The target is a flavodoxin family protein from an Anaerolineae bacterium.

Target sequence: MKTLVIYDTQFGNTERIAQAVAKALATSGQSRAERVASGNRPQLEGVDLLIVGSPTVGWRQTPAMRSLLQGLAPGSLRGLAAASFDTCMRLPGFLRGSAAKPMAAQLEAAGAILLAQPQTFWVKGRQGPLEAGEVERAATWADTLARAWKASHPESA

Starting binder sequence: DELYDFFRYVYRYMRRYFRRRAPELPEEQREEFAQLREEFAEDMLDNLEERREEFDRIPQTEEIYRAAEEIVESFADYAIEYLRELAAAQ

All the structures and outcomes here are computed predictions, and none has been tested at the bench.

The first design combines Q60E and E70L. The binder's Q60, in a loop, rests against target F94, while its E70, in helix 3, has no stable partner. What happens to predicted binding is that it falls sharply. E60 gives up F94, L70 only grazes target R126, and binder N47 loses its hydrogen bond to target R60. A charge beside the F94 ring may be unwelcome, though either replacement could be responsible. The starting binder remains the current lead.

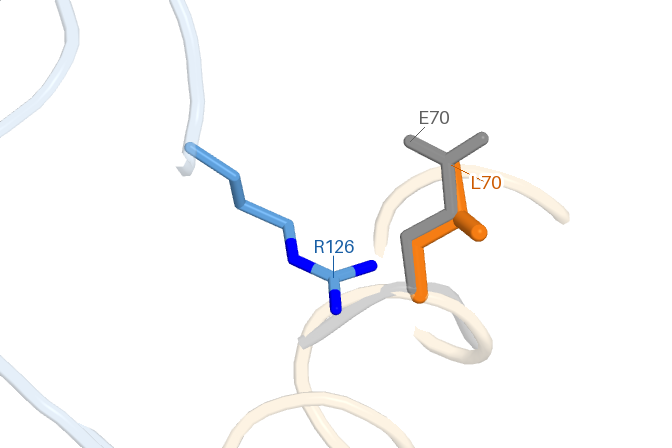
E70L near target R126, with the old side chain in gray, the new one in orange and the target in blue. In every panel, a dashed line is a polar contact in that particular model; a bond that most other predictions lack is treated as absent in the text.

D43A removes a helix 2 aspartate that lies against target R60 and forms a salt bridge with target R66. When it comes to this replacement, modelled binding stays about where it was. The alanine makes only glancing contact, and binder N47 and E50 lose their bonds to R60. Binder E39 picks up R66, which may compensate. The aspartate stays.

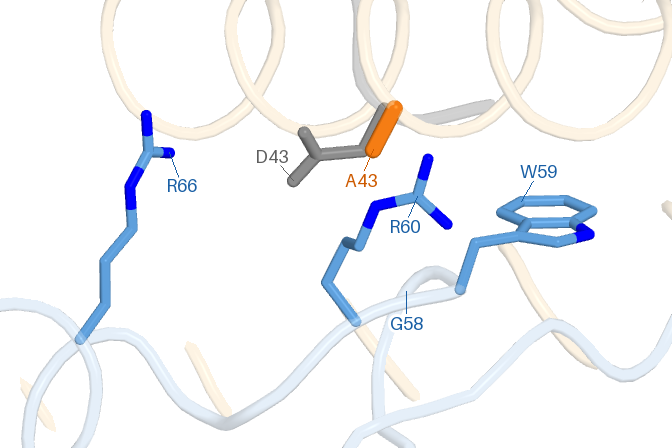
D43A with target G58, W59, R60 and R66.

Next come N47T and E54Q, both in helix 2. N47 touches target W59 and hydrogen-bonds to target R60, E54 lies against target P92 and F94, and both bond to the backbone of G93 and F94. Were the binder to take on this pair, the predicted result would be a large loss of binding. T47 keeps W59 and R60 but lets go of the backbone, while Q54 keeps its backbone bond to F94 but loses the one to G93. Weaker anchoring to this stretch of main chain is the likely cost, and the pair is dropped.

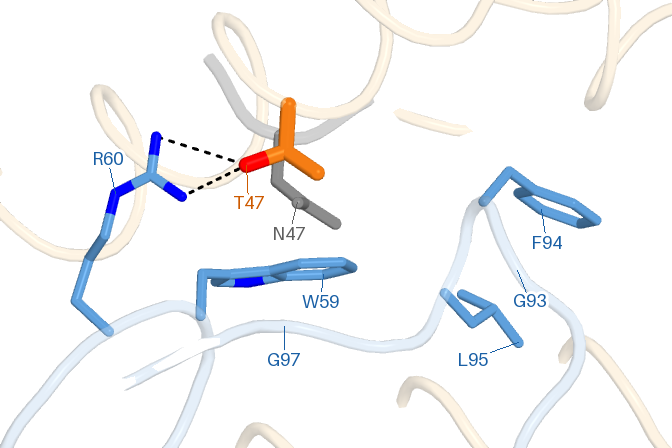
N47T with target W59, R60, G93 and F94.

E70F and E85D alter helix 3, where E70 is unengaged and E85 just brushes target R35. Once they are adopted, the binder is expected to hold the target more loosely. F70 reaches target M89 and R126, but D85 loses touch, and binder N47 and E50 lose their bonds to target R60. D43A shed those same bonds harmlessly, so the contacts leave this loss unexplained. Neither replacement is kept.

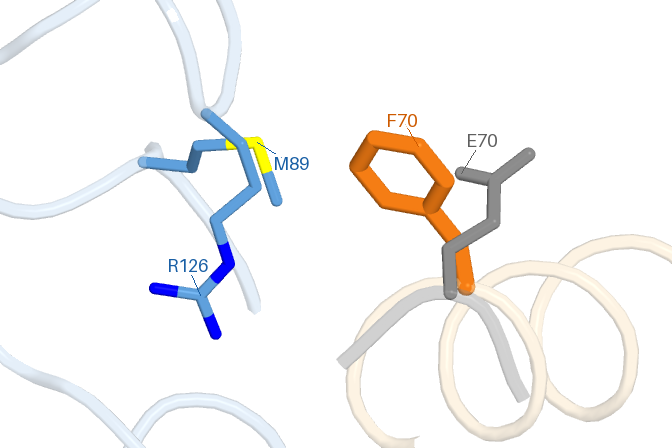
E70F with target M89 and R126.

L48I swaps a helix 2 leucine that sits against target F94 for its isomer. On this change, computed binding suffers. The isoleucine still touches F94, but binder E54 loses its grip on that residue and binder N47 loses its backbone bond to target G93. Branching closer to the main chain probably disturbs the fit of these neighbors, so leucine stays.

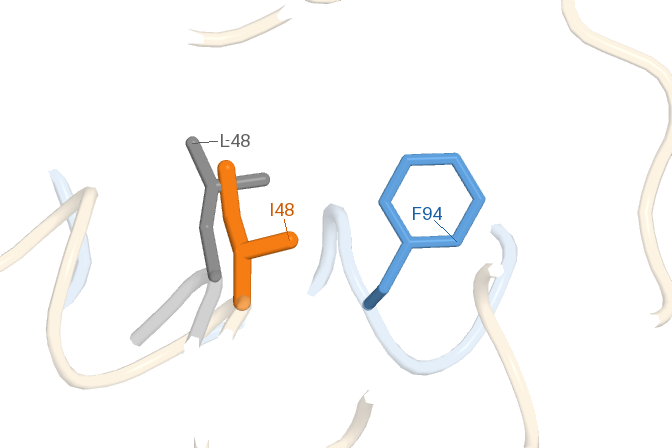
L48I beside target F94.

The next design pairs D46E with R51N in helix 2. D46 hardly reaches target R60, and R51 lies over target G93 and F94, close to the positive charge of target R96. Carrying both, the binder is predicted to bind better than the current lead. The longer E46 forms a salt bridge with R60, and N51 keeps G93 and F94 without the likely repulsion from R96. Either could help, and this design becomes the current lead.

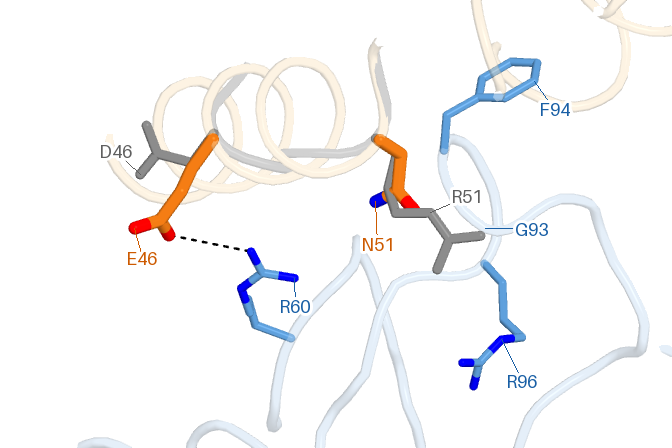
R51N and D46E with target R60, G93, F94 and R96.

N47K replaces the asparagine bonded to target R60 and the G93–F94 backbone, and comes with A68V, at a helix 3 alanine that skims target L95. Predicted binding goes down steeply. V68 settles against L95 and K47 touches target W59 and F94, but the asparagine's hydrogen bonds are gone, as are the salt bridges from binder E46 and E50 to R60. Lysine plausibly both fails to replace the amide and repels the arginine, although valine's share is unknown. Both are discarded.

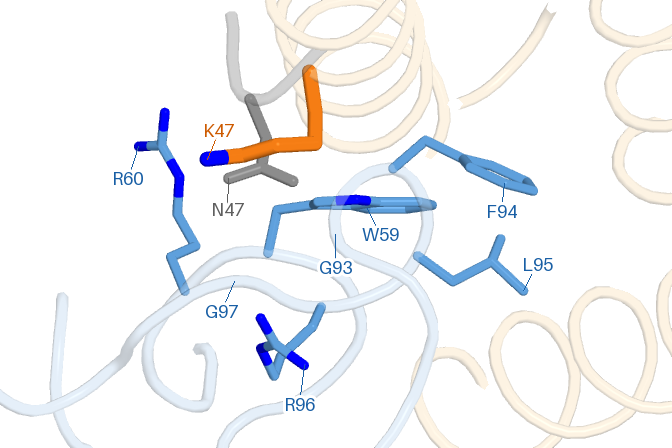
N47K with target W59, R60, G93, F94 and R96.

N47Y and N51M put larger side chains in place of two asparagines that meet target G93 and F94. With this pair, modelled binding gets much worse. M51 keeps the old contacts, and Y47 spreads across target W59, R60, G93, F94 and G97, bonding to the backbone of both glycines. Yet the backbone bonds from binder positions 47 and 54 to F94 disappear, along with the E46 salt bridge. Broader contact seems a poor substitute for the original polar fit, and the current lead stands.

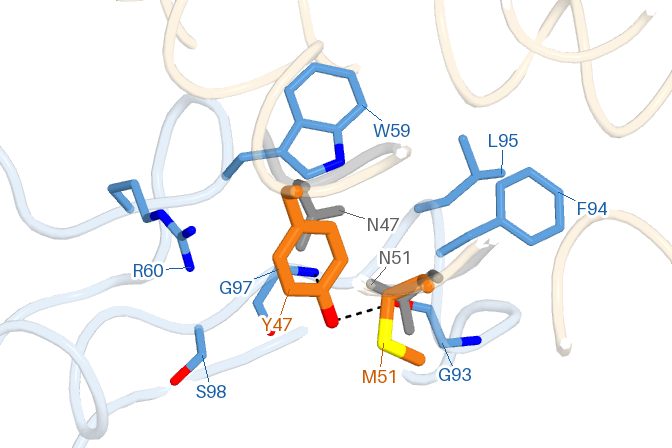
N47Y and N51M with target W59, R60, G93, F94 and G97.

M44L changes a helix 2 methionine that leans on target W59. Were the binder to take it on, we would expect essentially no change in binding. Leucine covers W59 too, suggesting that either hydrophobic side chain will serve, and a new salt bridge from binder E85 to target R35 brings no evident gain. Methionine is retained.

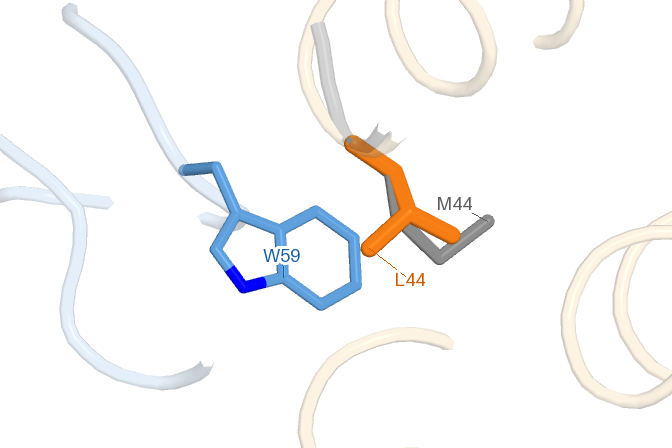
M44L beside target W59.

E62R reverses a charge in helix 3, at a position with no lasting target contact. With it in place, the binder is predicted to bind as before. The arginine finds no partner either, which presumably makes the charge unimportant. It is not carried forward.

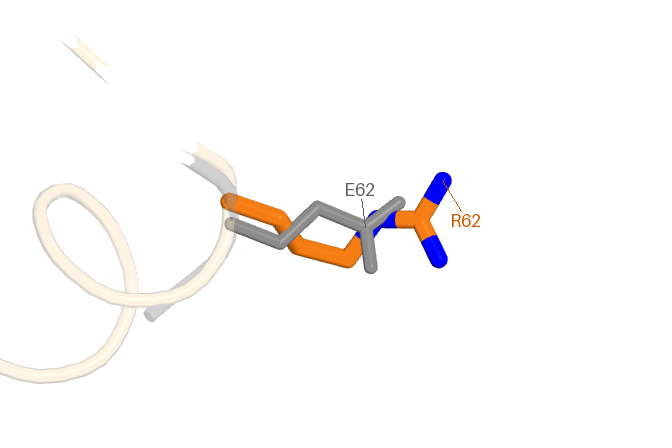
E62R, with no target residue near enough to draw.

L36M and E54D both fall in helix 2, where L36 touches target P63 and E54 reaches target P92 and the G93–F94 backbone. Here computed binding suffers. M36 preserves the proline contact, but D54, a methylene shorter, loses the backbone bonds and only grazes G93 and F94. The shortened reach is the likelier culprit, though it is not tested alone. The current lead is unchanged.

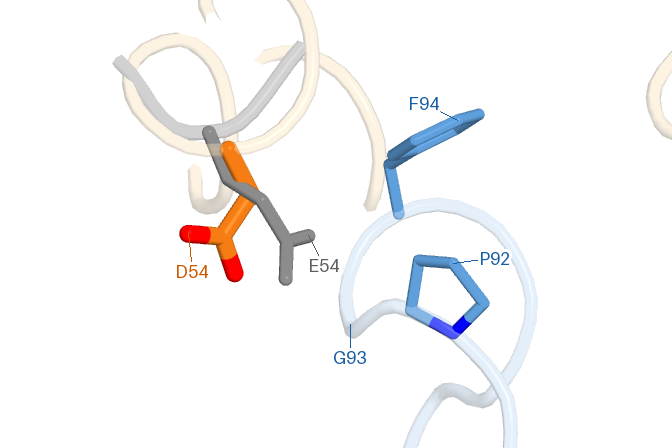
E54D with target P92, G93 and F94.

S74D puts an acid at a helix 3 serine that touches target R126. Carrying it, the binder is about level with the current lead in predicted binding. D74 makes a salt bridge with R126, while binder Y78 loses its packing against target D8. The two may offset each other, or the ion pair may simply be worth little in water. Serine stays.

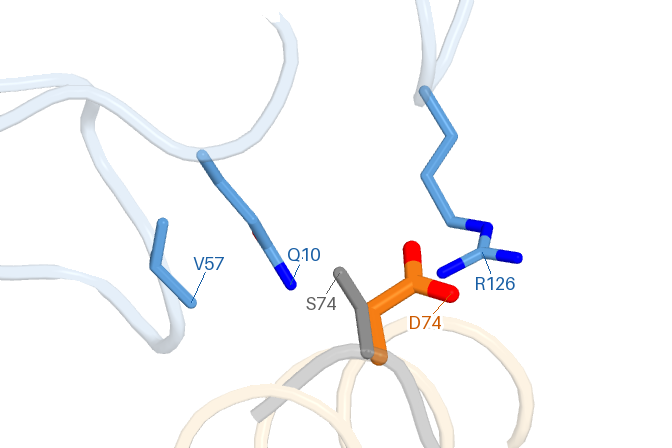
S74D with target Q10, V57 and R126.

F40M replaces a helix 2 phenylalanine that lies against target G58 and W59. What happens to predicted binding is that it goes up. Methionine keeps both contacts, and binder M14 and V72 now reach W59 as well. Removing the rigid ring may let the tryptophan settle more comfortably into the binder. This design becomes the current lead.

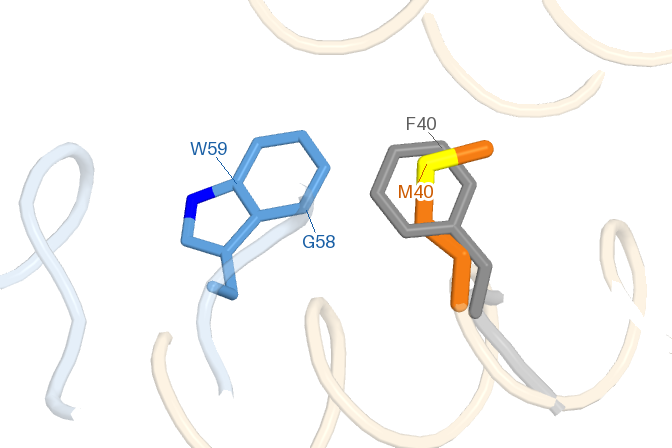
F40M with target G58 and W59.

E39Q neutralizes a helix 2 glutamate at the very edge of contact with target R66. Modelled binding stays about where it was. The glutamine lies against R66, but binder D43 already supplies that arginine's salt bridge, so the charge at 39 is probably dispensable. The replacement is not kept.

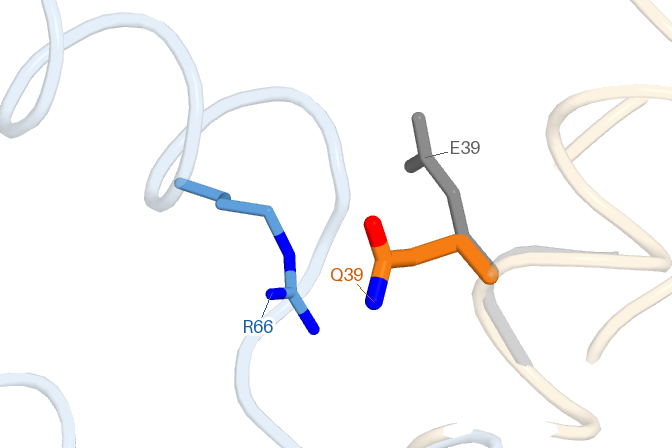
E39Q beside target R66.

M40T shortens the methionine now covering target G58 and W59. Were the binder to take it on, the predicted result would be little change. Threonine scarcely reaches either residue, and binder M14 and V72 leave W59, while binder I71 and Y78 gain target G58 and V57. This suggests the earlier gain owes more to losing phenylalanine's bulk than to methionine's particular contacts. M40 stays.

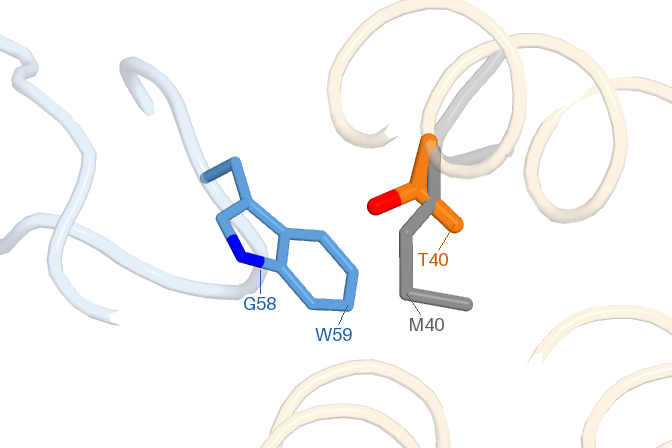
M40T with target G58 and W59.

E46D reverts the glutamate that forms a salt bridge with target R60. Once it is adopted, the binder is expected to bind much as before. The aspartate falls short of a salt bridge at no apparent cost, which points to R51N as the main source of the gain when the two replacements came together. The current lead keeps E46.

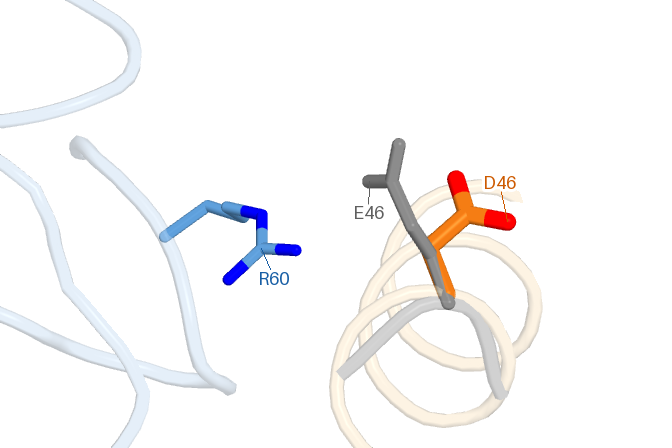
E46D beside target R60.

N47R and A68K introduce positive charges at the asparagine bonded to target R60 and the G93–F94 backbone, and at the alanine lightly touching target W59 and L95. With these, computed binding suffers. The binder shifts on the target: R47 retains W59 and the F94 backbone but loses R60 and G93, and K68 finds no steady partner. Binder L36 and M40 slip off target P63 and G58, and binder R21 ends up near target R126. The added bulk and charge probably suit this arginine-rich surface poorly, though the two replacements cannot be separated. Neither is kept.

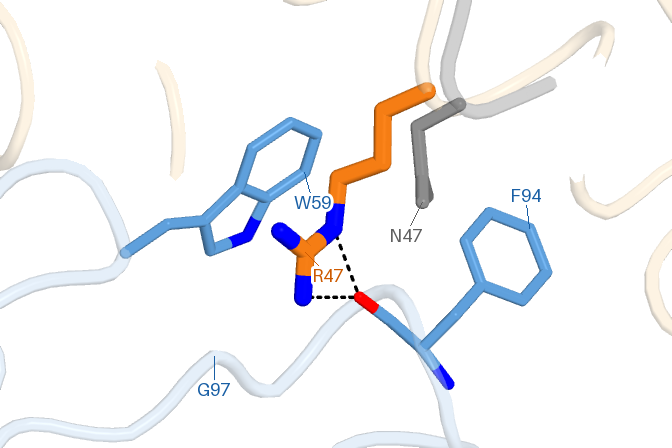
N47R with target W59, F94 and G97, the old binder laid onto the new pose.

The best design overall carries F40M, D46E and R51N. It is predicted to bind far better than the starting binder, and its modelled interface is confident.

Final binder sequence: DELYDFFRYVYRYMRRYFRRRAPELPEEQREEFAQLREEMAEDMLENLEENREEFDRIPQTEEIYRAAEEIVESFADYAIEYLRELAAAQ

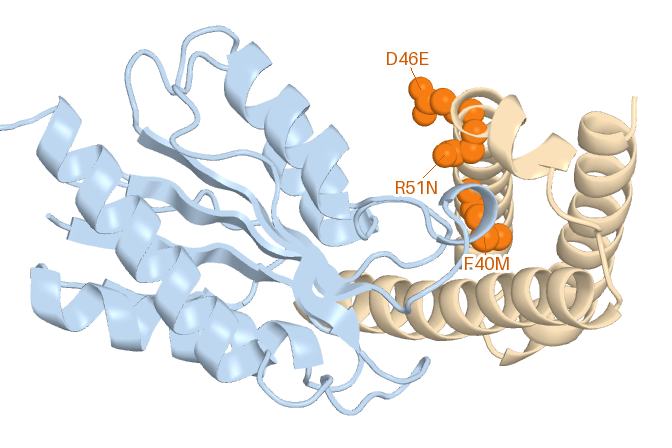
The final complex, with the target in pale blue, the binder in pale orange and the side chains that differ from the start as orange spheres.

The predictions favor a binder that surrounds the target's W59 and F94 with well-fitted hydrophobic side chains. Around W59 these are M40, M44 and I71, with methionine or threonine preferred to phenylalanine at 40 and leucine tolerated at 44. Around F94 they are L48, F55, I58 and I64, with leucine preferred to isoleucine at 48. Binder L36, F75, Y78 and Y82 cover target P63, although the aromatic residues among these are untested.

The G93–F94 backbone appears to want polar partners of the proper reach, namely asparagine at binder position 47 and glutamate at 54. Every design changing either is predicted to bind worse, though always with a second replacement present. At 51, near target R96, neutral asparagine appears preferable to arginine. Binder D43, E46 and E50 complement target R60 and R66, but gaining or losing an individual salt bridge seems to matter little. The predictions argue mainly against bulk or positive charge at 47, a shorter side chain at 54, and extra contacts bought at the expense of those backbone hydrogen bonds.